# Reading an antibody interface with a Nocardia AMP-binding protein, mutation by mutation

The target is an AMP-binding protein from Nocardia, or possibly a single domain of it.

Target sequence: MNTAYLAQHRTGTDQTAVAVSTLEADRDYLDRWSNRLARVLLARGAAPGTRIAVAVEPAMEFVVTRWAIEKIGATVVSAESAHGVRLGVTTKEDRSALTDLVDWLVLDDRSTLVGYLTGSDAPITDADLFHVPHAC

The binder is an antibody Fv, a pair of heavy-chain and light-chain variable domains.

Starting sequences: VH: EVQLVQSGAEVKKPGSSVKVSCKASGGFFRASIISWVRQAPGQGLEWMGVIFHLFKVIDYAQKFQGRVTITADESTSTAYMELSSLRSEDTAVYYCARLDLTDEENDSVYWGQGTLVTVSS VL: NFMLTQPHSVSESPGKTVTISCTRSSGSIGSSFIQWYQQRPGSAPTTVIYRNHNRPSGVPDRFSGSIDSSSNSASLTISGLKTEDEADYYCQSLGNGEEPGVFGGGTKLTVL

Predicted structure:
């Protein structure tokens, strides 16, 4: 079952104008957080075309994770379809049931928070994606 | 504007617990990083732990591990710190502090007014 | 774990400049952001510098922050000292490290 589909279904289209306005404000904050998460994934070897396993419950964490992966130009795959996949994103709750063959970023782990604190929330650029040395 | 309003002062006996609340207003609470910091009389600031609600990160300073519990309630925009097995050396002013890394104008730490907890027999 | 060491006290005359150091015991000072807080007696701390160099709205430009990799330290510099600057000042490391919120021991600034 697609977790993005479930999240869309839950919000509904008949929300009040106030609820729609709240979602738009939330999106700006979440967009910037997805930039930070994208940089954490890039530091772990993600790149355009990378397949990234996702085992995150259908909530705000999943939305931010999907946006980060999309900004890299990478592809979300299910944890069950992770054969040959090197990188993944999950949570502490799910981690113990998952293969050790994937390098899992655990969203709610202390070490992941430290990665966020030192990263930029600026939009992802080609320089971020291709590791091209900048002319100074 | 970001504001943090804490619960009132408390007097506690040794061996009991205290739960201090920190109600946030303004900004986006879900993306807030809220730390708890204490200050014993005449002493410096001491970090106790942190909660980041968006990704459900909770972390405690080693000194307080096993005695401190930090929680948050998004529906009320309120963070909580509970300290158990209180001793006289836990007498301090307890602060919550908010960091919002996604707000360039307010990418600084905002502090609550403090909550005095006195532990005496 | 690492420590942030600050001088216990500094003093200087009105109109002069003072610098308060914050030295990291292990690991690089550049691996984290350094925050600076001012605390007047009986009050909660307030932020005067965030992310090494930046001033929140309302903080005068006579407050500045800097990083020195060679001494593995951060510094808060206050120029044109005023009597209202008399307070305790704390640095905090935010980011990489064992605990994301490590504080320095604090520095009492006296303006005489």
């Amino acid at each position: 079952m697609n977790t993005a589909y479930l999240a869309q279904h839950r919000t509904g289209t008949d929300q009040t104008a106030v609820a729609v306005s709240t979602l738009e404000a939330d999106r700006d904050y979440l967009d910037r957080w997805s930039n930070r998460l994208a940089r954490v994934l890039l530091a772990r070897g993600a790149a355009p075309g990378t397949r990234i396993a996702v085992a995150v419950e259908p909530a705000m964490e999943f939305v931010v994770t999907r946006w980060a992966i999309e900004k890299i130009g990478a592809t979300v795959v299910s944890a069950e379809s992770a054969h040959g996949v090197r990188l993944g994103v999950t949570t502490k709750e799910d981690r113990s049931a998952l293969t050790d063959l994937v390098d899992w970023l655990v969203l709610d782990d202390r070490s992941t928070l430290v990665g966020y604190l030192t990263g930029s929330d600026a939009p992802i650029t080609d320089a971020d994606l291709f590791h091209v040395p900048h002319a100074c | 504007e970001v504001q943090l309003v804490q619960s009132g002062a408390e007097v506690k006996k040794p061996g009991s617990s205290v739960k201090v609340s920190c109600k946030a207003s303004g900004g986006f609470f879900r993306a807030s990083i809220i730390s708890w910091v204490r200050q014993a009389p005449g002493q410096g600031l001491e970090w106790m732990g942190v909660i980041f609600h968006l990704f459900k990160v909770i972390d405690y300073a080693q000194k307080f591990q096993g005695r401190v519990t930090i929680t948050a309630d998004e529906s009320t925009s309120t963070a909580y710190m509970e300290l158990s097995s209180l001793r006289s050396e836990d007498t301090a002013v307890y602060y919550c502090a908010r960091l919002d890394l996604t707000d360039e104008e307010n990418d600084s730490v905002y502090w609550g007014q403090g909550t005095l907890v006195t532990v005496s027999s | 774990n690492f420590m942030l060491t600050q001088p216990h006290s500094v003093s200087e005359s009105p109109g002069k400049t003072v610098t308060i150091s914050c030295t990291r015991s292990s690991g690089s000072i550049g691996s984290s952001f350094i925050q600076w807080y001012q605390q007047r007696p009986g009050s909660a701390p307030t932020t005067v510098i965030y992310r090494n160099h930046n001033r929140p709205s309302g903080v005068p430009d006579r407050f500045s922050g800097s990083i020195d990799s060679s001494s593995n330290s951060a510094s808060l510099t206050i120029s044109g000292l005023k009597t209202e600057d008399e307070a305790d000042y704390y640095c905090q490391s935010l980011g990489n490290g064992e605990e994301p919120g490590v504080f320095g021991g604090g520095t009492k600034l006296t303006v005489l």

The site is mostly helical. Target residues Y29, L30, W33, M60, V64, L113, Y116 and L117 supply nonpolar surface, with charges nearby at D26, R32, R36, E61 and R110, and a target loop carries S120 and D121.

All structures and binding effects described here are computed predictions, not measurements. Each mutant is compared with its parent, the best design so far. Residues are numbered sequentially along each chain, without an antibody numbering scheme.

## Heavy-chain L101F

Is L101F a gain, a loss or neutral for binding? A predicted gain.

In CDR-H3, the leucine lies against target W33, R36 and L117. Phenylalanine gives up that packing and keeps only the backbone hydrogen bond to R36, while heavy-chain T102 loses touch with target R32. However, heavy-chain I33 and L99 now reach target L117, and heavy-chain V50 reaches target L113. The benefit may come from these hydrophobic neighbours settling in. This mutant becomes the parent.

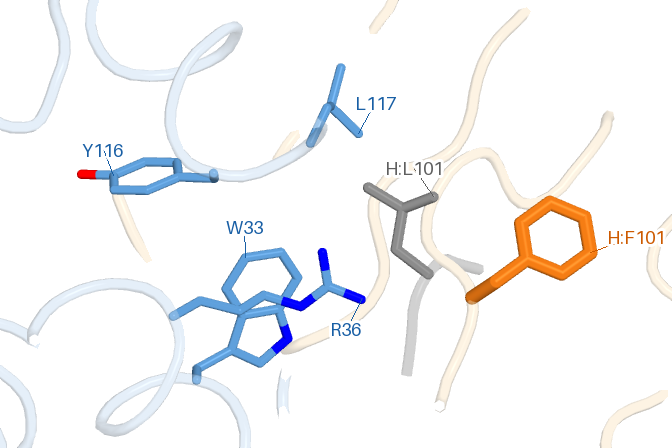
Heavy-chain L101F, with the old side chain in gray, the new one in orange and target W33, R36, Y116 and L117 in blue. Throughout, dashed lines are the polar contacts of just the one model drawn; only those that persist from model to model count as bonds in the text.

## Light-chain R51N

Could R51N boost affinity for the target? No, predicted binding stays about level.

This CDR-L2 arginine rests on target T118, close to the positive charge of target R36. Asparagine removes the repulsion but only grazes T118. Heavy-chain E105 gains a hydrogen bond to target Y29, while heavy-chain D103 loses one to the backbone of target D121. These trades may cancel, and the parent stays.

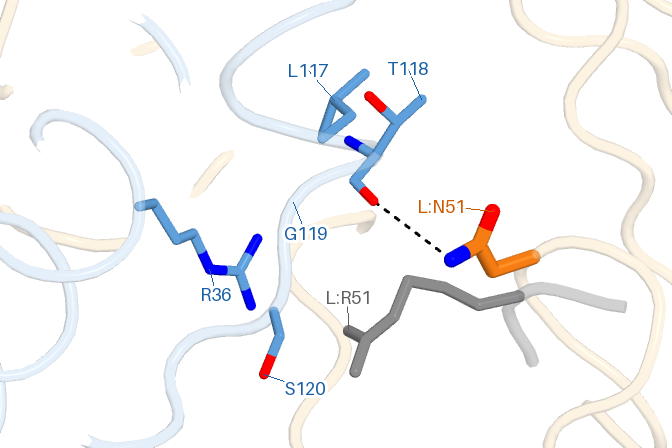
Light-chain R51N with target R36, T118 and their neighbours.

## Light-chain S31N

Does S31N make the antibody a less effective binder? No, it is predicted to be about equally effective.

Neither serine nor asparagine keeps a steady contact with the target from this CDR-L1 position, so there is probably little to change. The serine is kept.

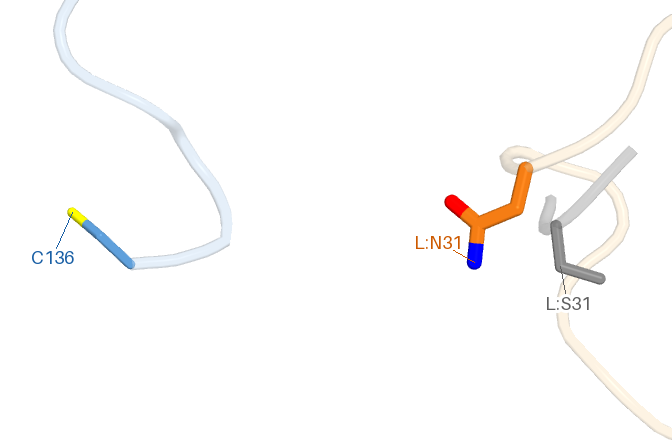
Light-chain S31N with target C136.

## Heavy-chain F101D

What is the predicted effect of F101D on binding? Negative.

Aspartate preserves the backbone hydrogen bond to target R36 but forms no salt bridge with it, despite the opposite charge. Heavy-chain I33, L99 and D100 lose their packing against target L113, L117 and W33 respectively, although heavy-chain L54 picks up target V64. Position 101 again seems to act through its neighbours, and phenylalanine stays.

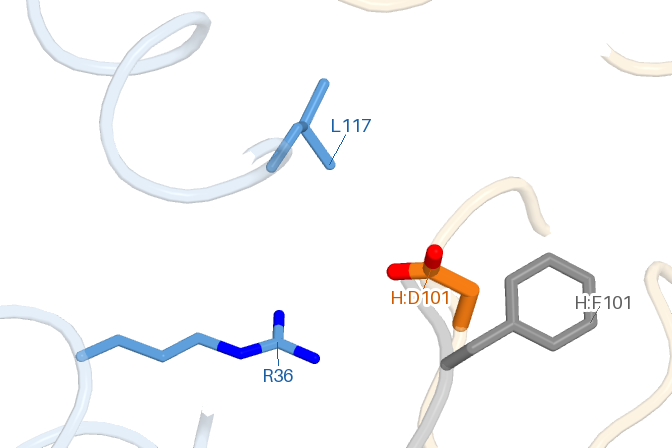
Heavy-chain F101D with target R36 and L117.

## Heavy-chain T102S

Does T102S count as a gain, a loss or no change? In the prediction, a gain.

Both residues hydrogen-bond to target D121, and serine simply lacks a methyl group. Heavy-chain E104 now settles against target R32 and D121, despite sharing the latter's charge, while heavy-chain D103 loses its hydrogen bond to the D121 backbone. The smaller side chain may let CDR-H3 fit more closely. The new parent carries L101F/T102S.

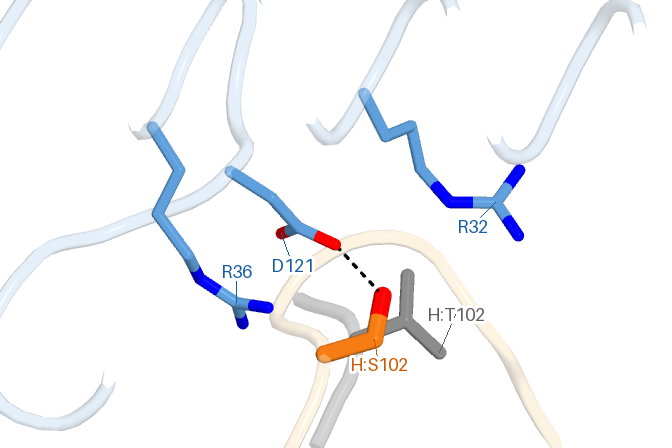
Heavy-chain T102S with target R32, R36 and D121.

## Light-chain E98D

Could E98D strengthen binding? No, it is expected to stay much the same.

In the parent, this CDR-L3 glutamate only brushes target R110. The shorter aspartate keeps the charge and makes a backbone hydrogen bond with R110, which apparently adds little. The mutation is not carried forward.

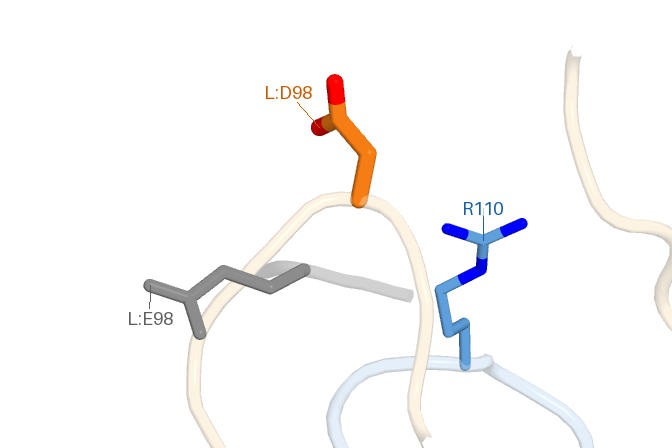
Light-chain E98D with target R110.

## Heavy-chain D103G

Does D103G leave the binder less effective? Yes, it is predicted to be far less effective.

The aspartate hydrogen-bonds to target S120 and makes a backbone hydrogen bond with target D121. Glycine loses both and barely reaches target R32. Farther away, the salt bridge from heavy-chain R30 to target D26 disappears, and heavy-chain A31 and I33 lose packing, though heavy-chain F28 and light-chain F33 gain some. Lost hydrogen bonds and a floppier loop probably outweigh any relief from removing a negative charge beside D121. Aspartate stays.

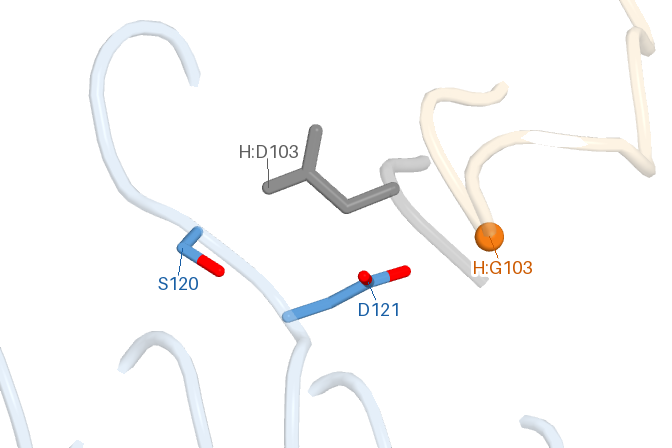
Heavy-chain D103G with target S120 and D121.

## Light-chain F33M

What is the computed effect of F33M on binding? Neutral.

This CDR-L1 phenylalanine leans on target T118, and the flexible, nonpolar methionine does too, so a ring seems unnecessary. Light-chain N96 loses contact with target V114 at little apparent cost. The parent is unchanged.

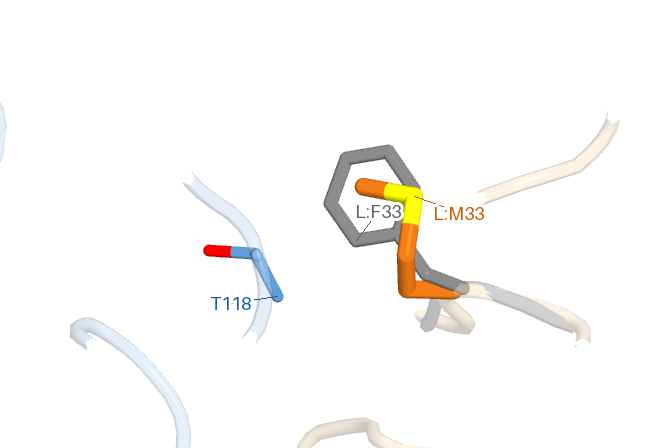
Light-chain F33M with target T118.

## Light-chain G95S

Gain, loss or neutral: where does G95S fall? It is predicted to be neutral.

Glycine in this CDR-L3 position only skims target V114, and serine does no more. The small side chain appears to fit without finding a partner for its hydroxyl. Glycine is retained.

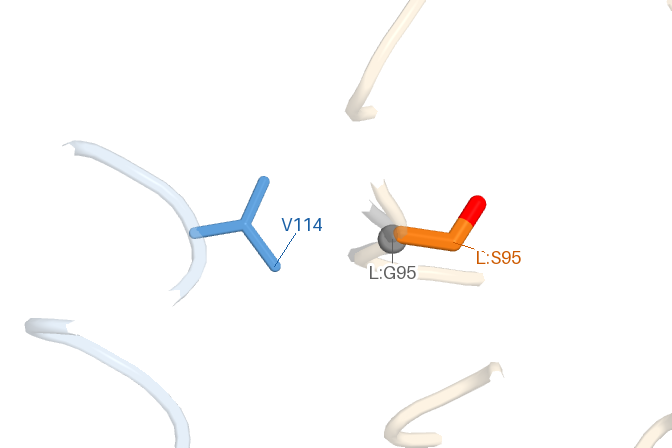
Light-chain G95S with target V114.

## Heavy-chain E104P

Could E104P raise affinity? No, predicted binding falls sharply.

The glutamate lies along target R32, D121 and A122, whereas proline holds no lasting contact. Heavy-chain I33, L99 and D100 also come away from target L113, L117 and W33, despite new contacts for heavy-chain F28 and light-chain P100. Proline is short and restricts the backbone, so it may both remove a contact surface and distort CDR-H3. The parent stands.

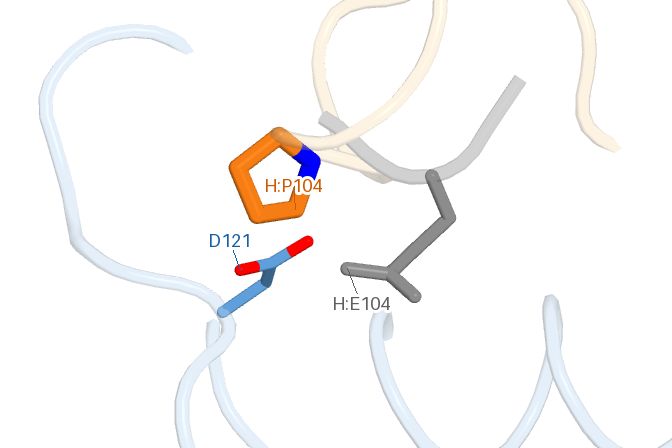
Heavy-chain E104P with target D121, the old binder overlaid on the new pose.

## Light-chain F33Y

Does F33Y make binding less effective? No, modelled binding is about as effective as before.

Tyrosine sits against target T118 just as phenylalanine does, and light-chain N96 again loses target V114. With phenylalanine, methionine and tyrosine faring alike, this contact looks undemanding. Phenylalanine stays.

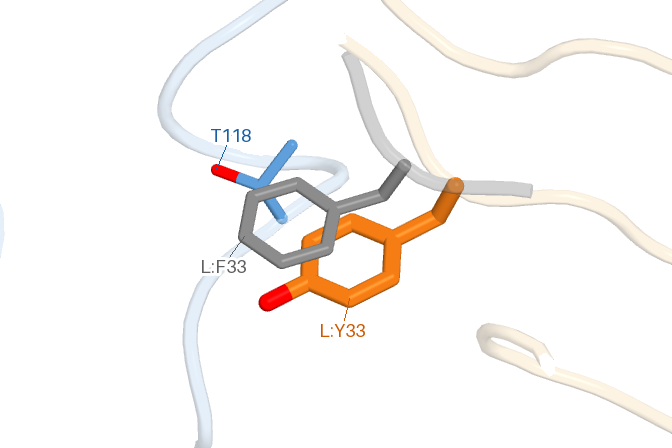
Light-chain F33Y with target T118.

## Heavy-chain V57T

Which word describes the predicted effect of V57T on binding? Negative.

This CDR-H2 valine touches target D108 and L113. Threonine has nearly the same shape and keeps both contacts, but it swaps a methyl for a hydroxyl, probably a poorer match for the target leucine. Among other shifts, heavy-chain R30 loses its salt bridge to target D26, and heavy-chain E104 leaves target R32 and D121. Valine is kept.

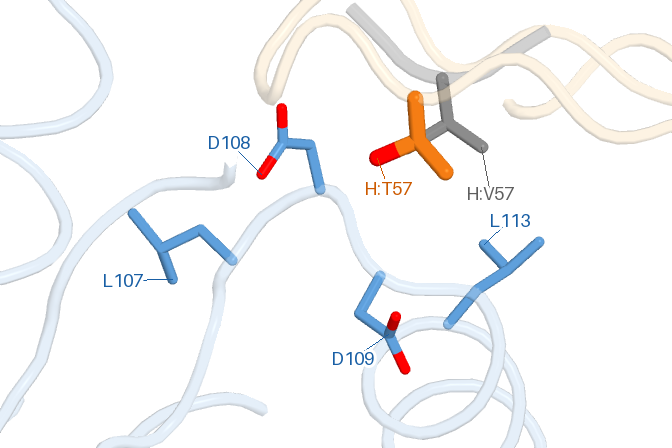
Heavy-chain V57T with target L107, D108, D109 and L113.

## Heavy-chain L54I

Is L54I best called a gain, a loss or neutral? A predicted loss.

From CDR-H2, leucine spans a hydrophobic patch made of target L30, W33, M60 and V64. Isoleucine keeps L30 and W33 but misses M60 and V64. It has the same atoms but branches nearer the backbone, which suggests that shape matters here as well as greasiness. Leucine stays.

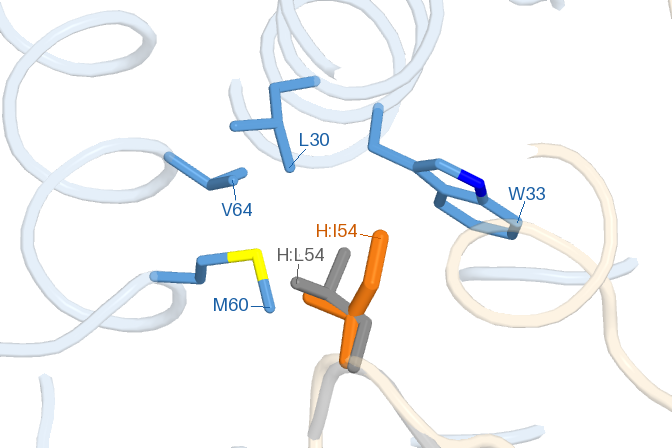
Heavy-chain L54I with target L30, W33, M60 and V64.

## Light-chain G95F

Could G95F tighten binding? No, it is predicted to weaken it.

Where glycine hardly meets target V114, phenylalanine packs against target L113, and heavy-chain R30 gains packing with target D26. The contacts do not explain the loss. Since serine is tolerated, the bulk of the ring may be hard to accommodate. The mutation is dropped.

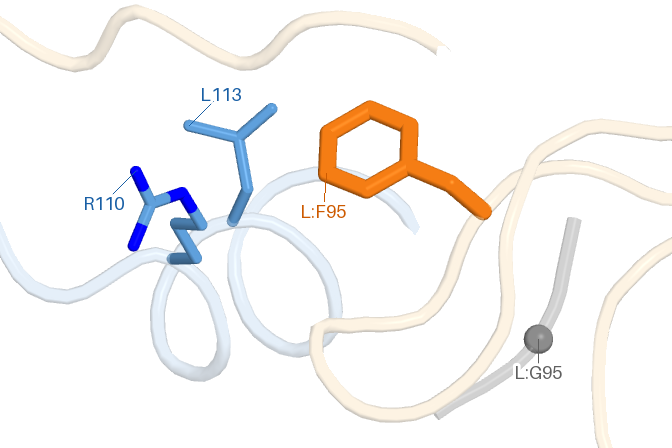
Light-chain G95F with target R110 and L113, the old binder overlaid on the new pose.

## Heavy-chain F55Y

Does F55Y render the antibody less effective at binding? Yes, much less effective in the prediction.

This CDR-H2 phenylalanine nestles among target E61, V64, L107 and Y116. Tyrosine keeps E61 and L107 and adds target D108, but loses V64 and Y116. The salt bridge from heavy-chain K56 to target E61 breaks, and heavy-chain L54 and L99 lose target L30 and L117. A hydroxyl needs space and a hydrogen-bond partner, and it may displace the ring to find them. Phenylalanine remains.

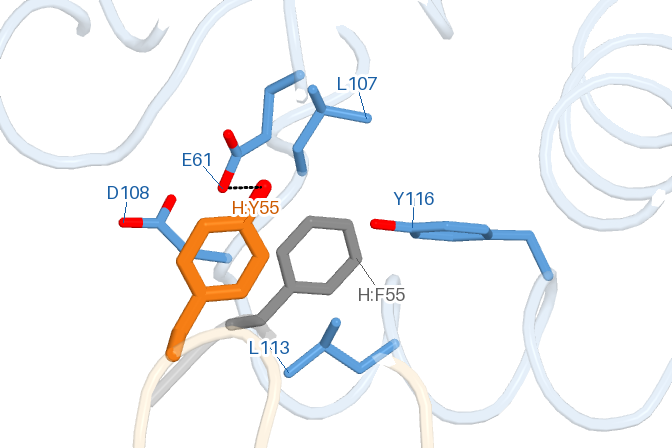
Heavy-chain F55Y with target E61, L107, D108, L113 and Y116, the old binder overlaid on the new pose.

## Heavy-chain S102D

What effect is S102D expected to have on binding? Negative.

Aspartate gains a salt bridge with target R32, but it replaces serine's hydrogen bond to target D121 with a pairing of like charges. Heavy-chain E104 also loses its packing on both target residues. The new salt bridge apparently cannot repay those costs, so serine stays.

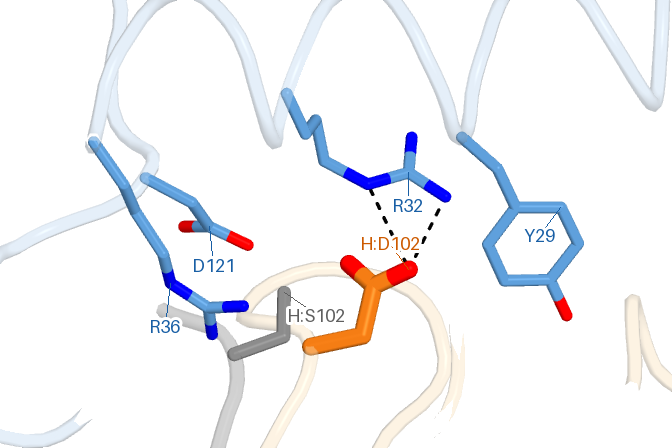
Heavy-chain S102D with target Y29, R32, R36 and D121.

## Heavy-chain S102Y

Does S102Y bring a gain, a loss or neither? A computed loss in binding.

Tyrosine packs against target Y29, R32 and W33 and hydrogen-bonds to W33, while heavy-chain E105 gains a hydrogen bond to target Y29. Yet the bond to target D121 is gone, heavy-chain E104 leaves target R32, and heavy-chain R30 loses its salt bridge to target D26. A large residue here seems to win contacts at its neighbours' expense. Serine is retained.

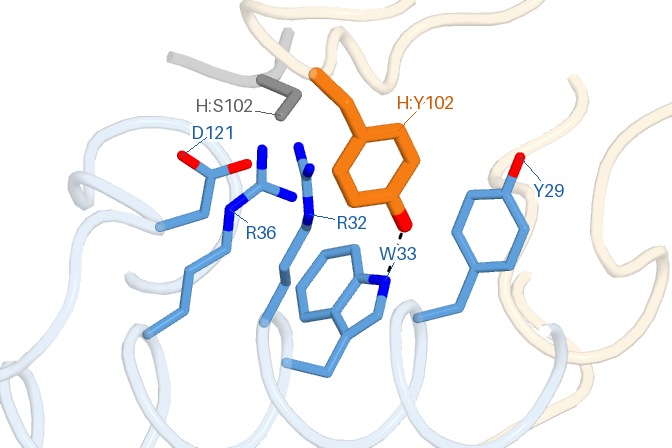
Heavy-chain S102Y with target Y29, R32, W33, R36 and D121.

## The resulting design

The best design overall is heavy-chain L101F/T102S with the original light chain. It is predicted to bind far better than the starting Fv, and its interface is modelled with confidence.

Final sequences: VH: EVQLVQSGAEVKKPGSSVKVSCKASGGFFRASIISWVRQAPGQGLEWMGVIFHLFKVIDYAQKFQGRVTITADESTSTAYMELSSLRSEDTAVYYCARLDFSDEENDSVYWGQGTLVTVSS VL: NFMLTQPHSVSESPGKTVTISCTRSSGSIGSSFIQWYQQRPGSAPTTVIYRNHNRPSGVPDRFSGSIDSSSNSASLTISGLKTEDEADYYCQSLGNGEEPGVFGGGTKLTVL

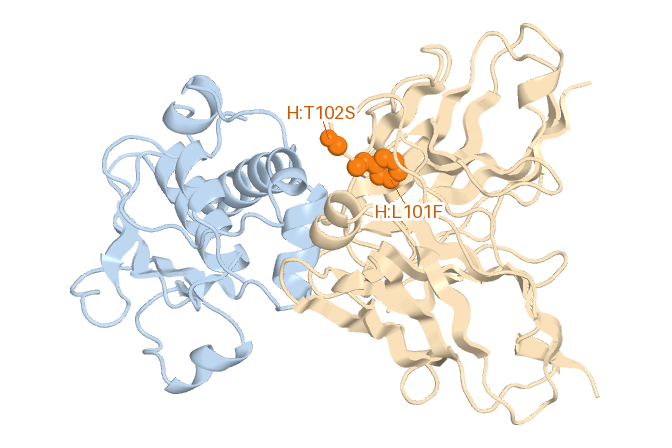
The whole final complex, with the target in pale blue, the binder in pale orange and the heavy-chain L101F/T102S side chains as orange spheres.

## What this target wants from a binder

The predictions favor an interface carried by the heavy chain. Heavy-chain I33, F52, L54, F55, V57 and L99 cover the nonpolar surface around target W33, V64, L113, Y116 and L117. The fit in CDR-H2 looks exacting, with leucine preferred to isoleucine at 54, phenylalanine to tyrosine at 55 and valine to threonine at 57. Around this core, heavy-chain R30, K56, D59, D100 and E105 form salt bridges with target D26, E61, R110, R36 and R32 respectively, though no mutant tests them directly.

In CDR-H3, the predictions favor phenylalanine at 101, apparently for its effect on neighbouring packing, and a small hydrogen-bond donor, serine, at 102 facing target D121. They also favor keeping heavy-chain D103 and E104 against the target loop from S120 to A122.

The light chain tolerates several substitutions without predicted benefit. The changes to avoid are bulk at light-chain 95, added hydroxyls at heavy-chain 55 and 57, aspartate at heavy-chain 101 or 102, a large ring at 102, glycine at 103 and proline at 104.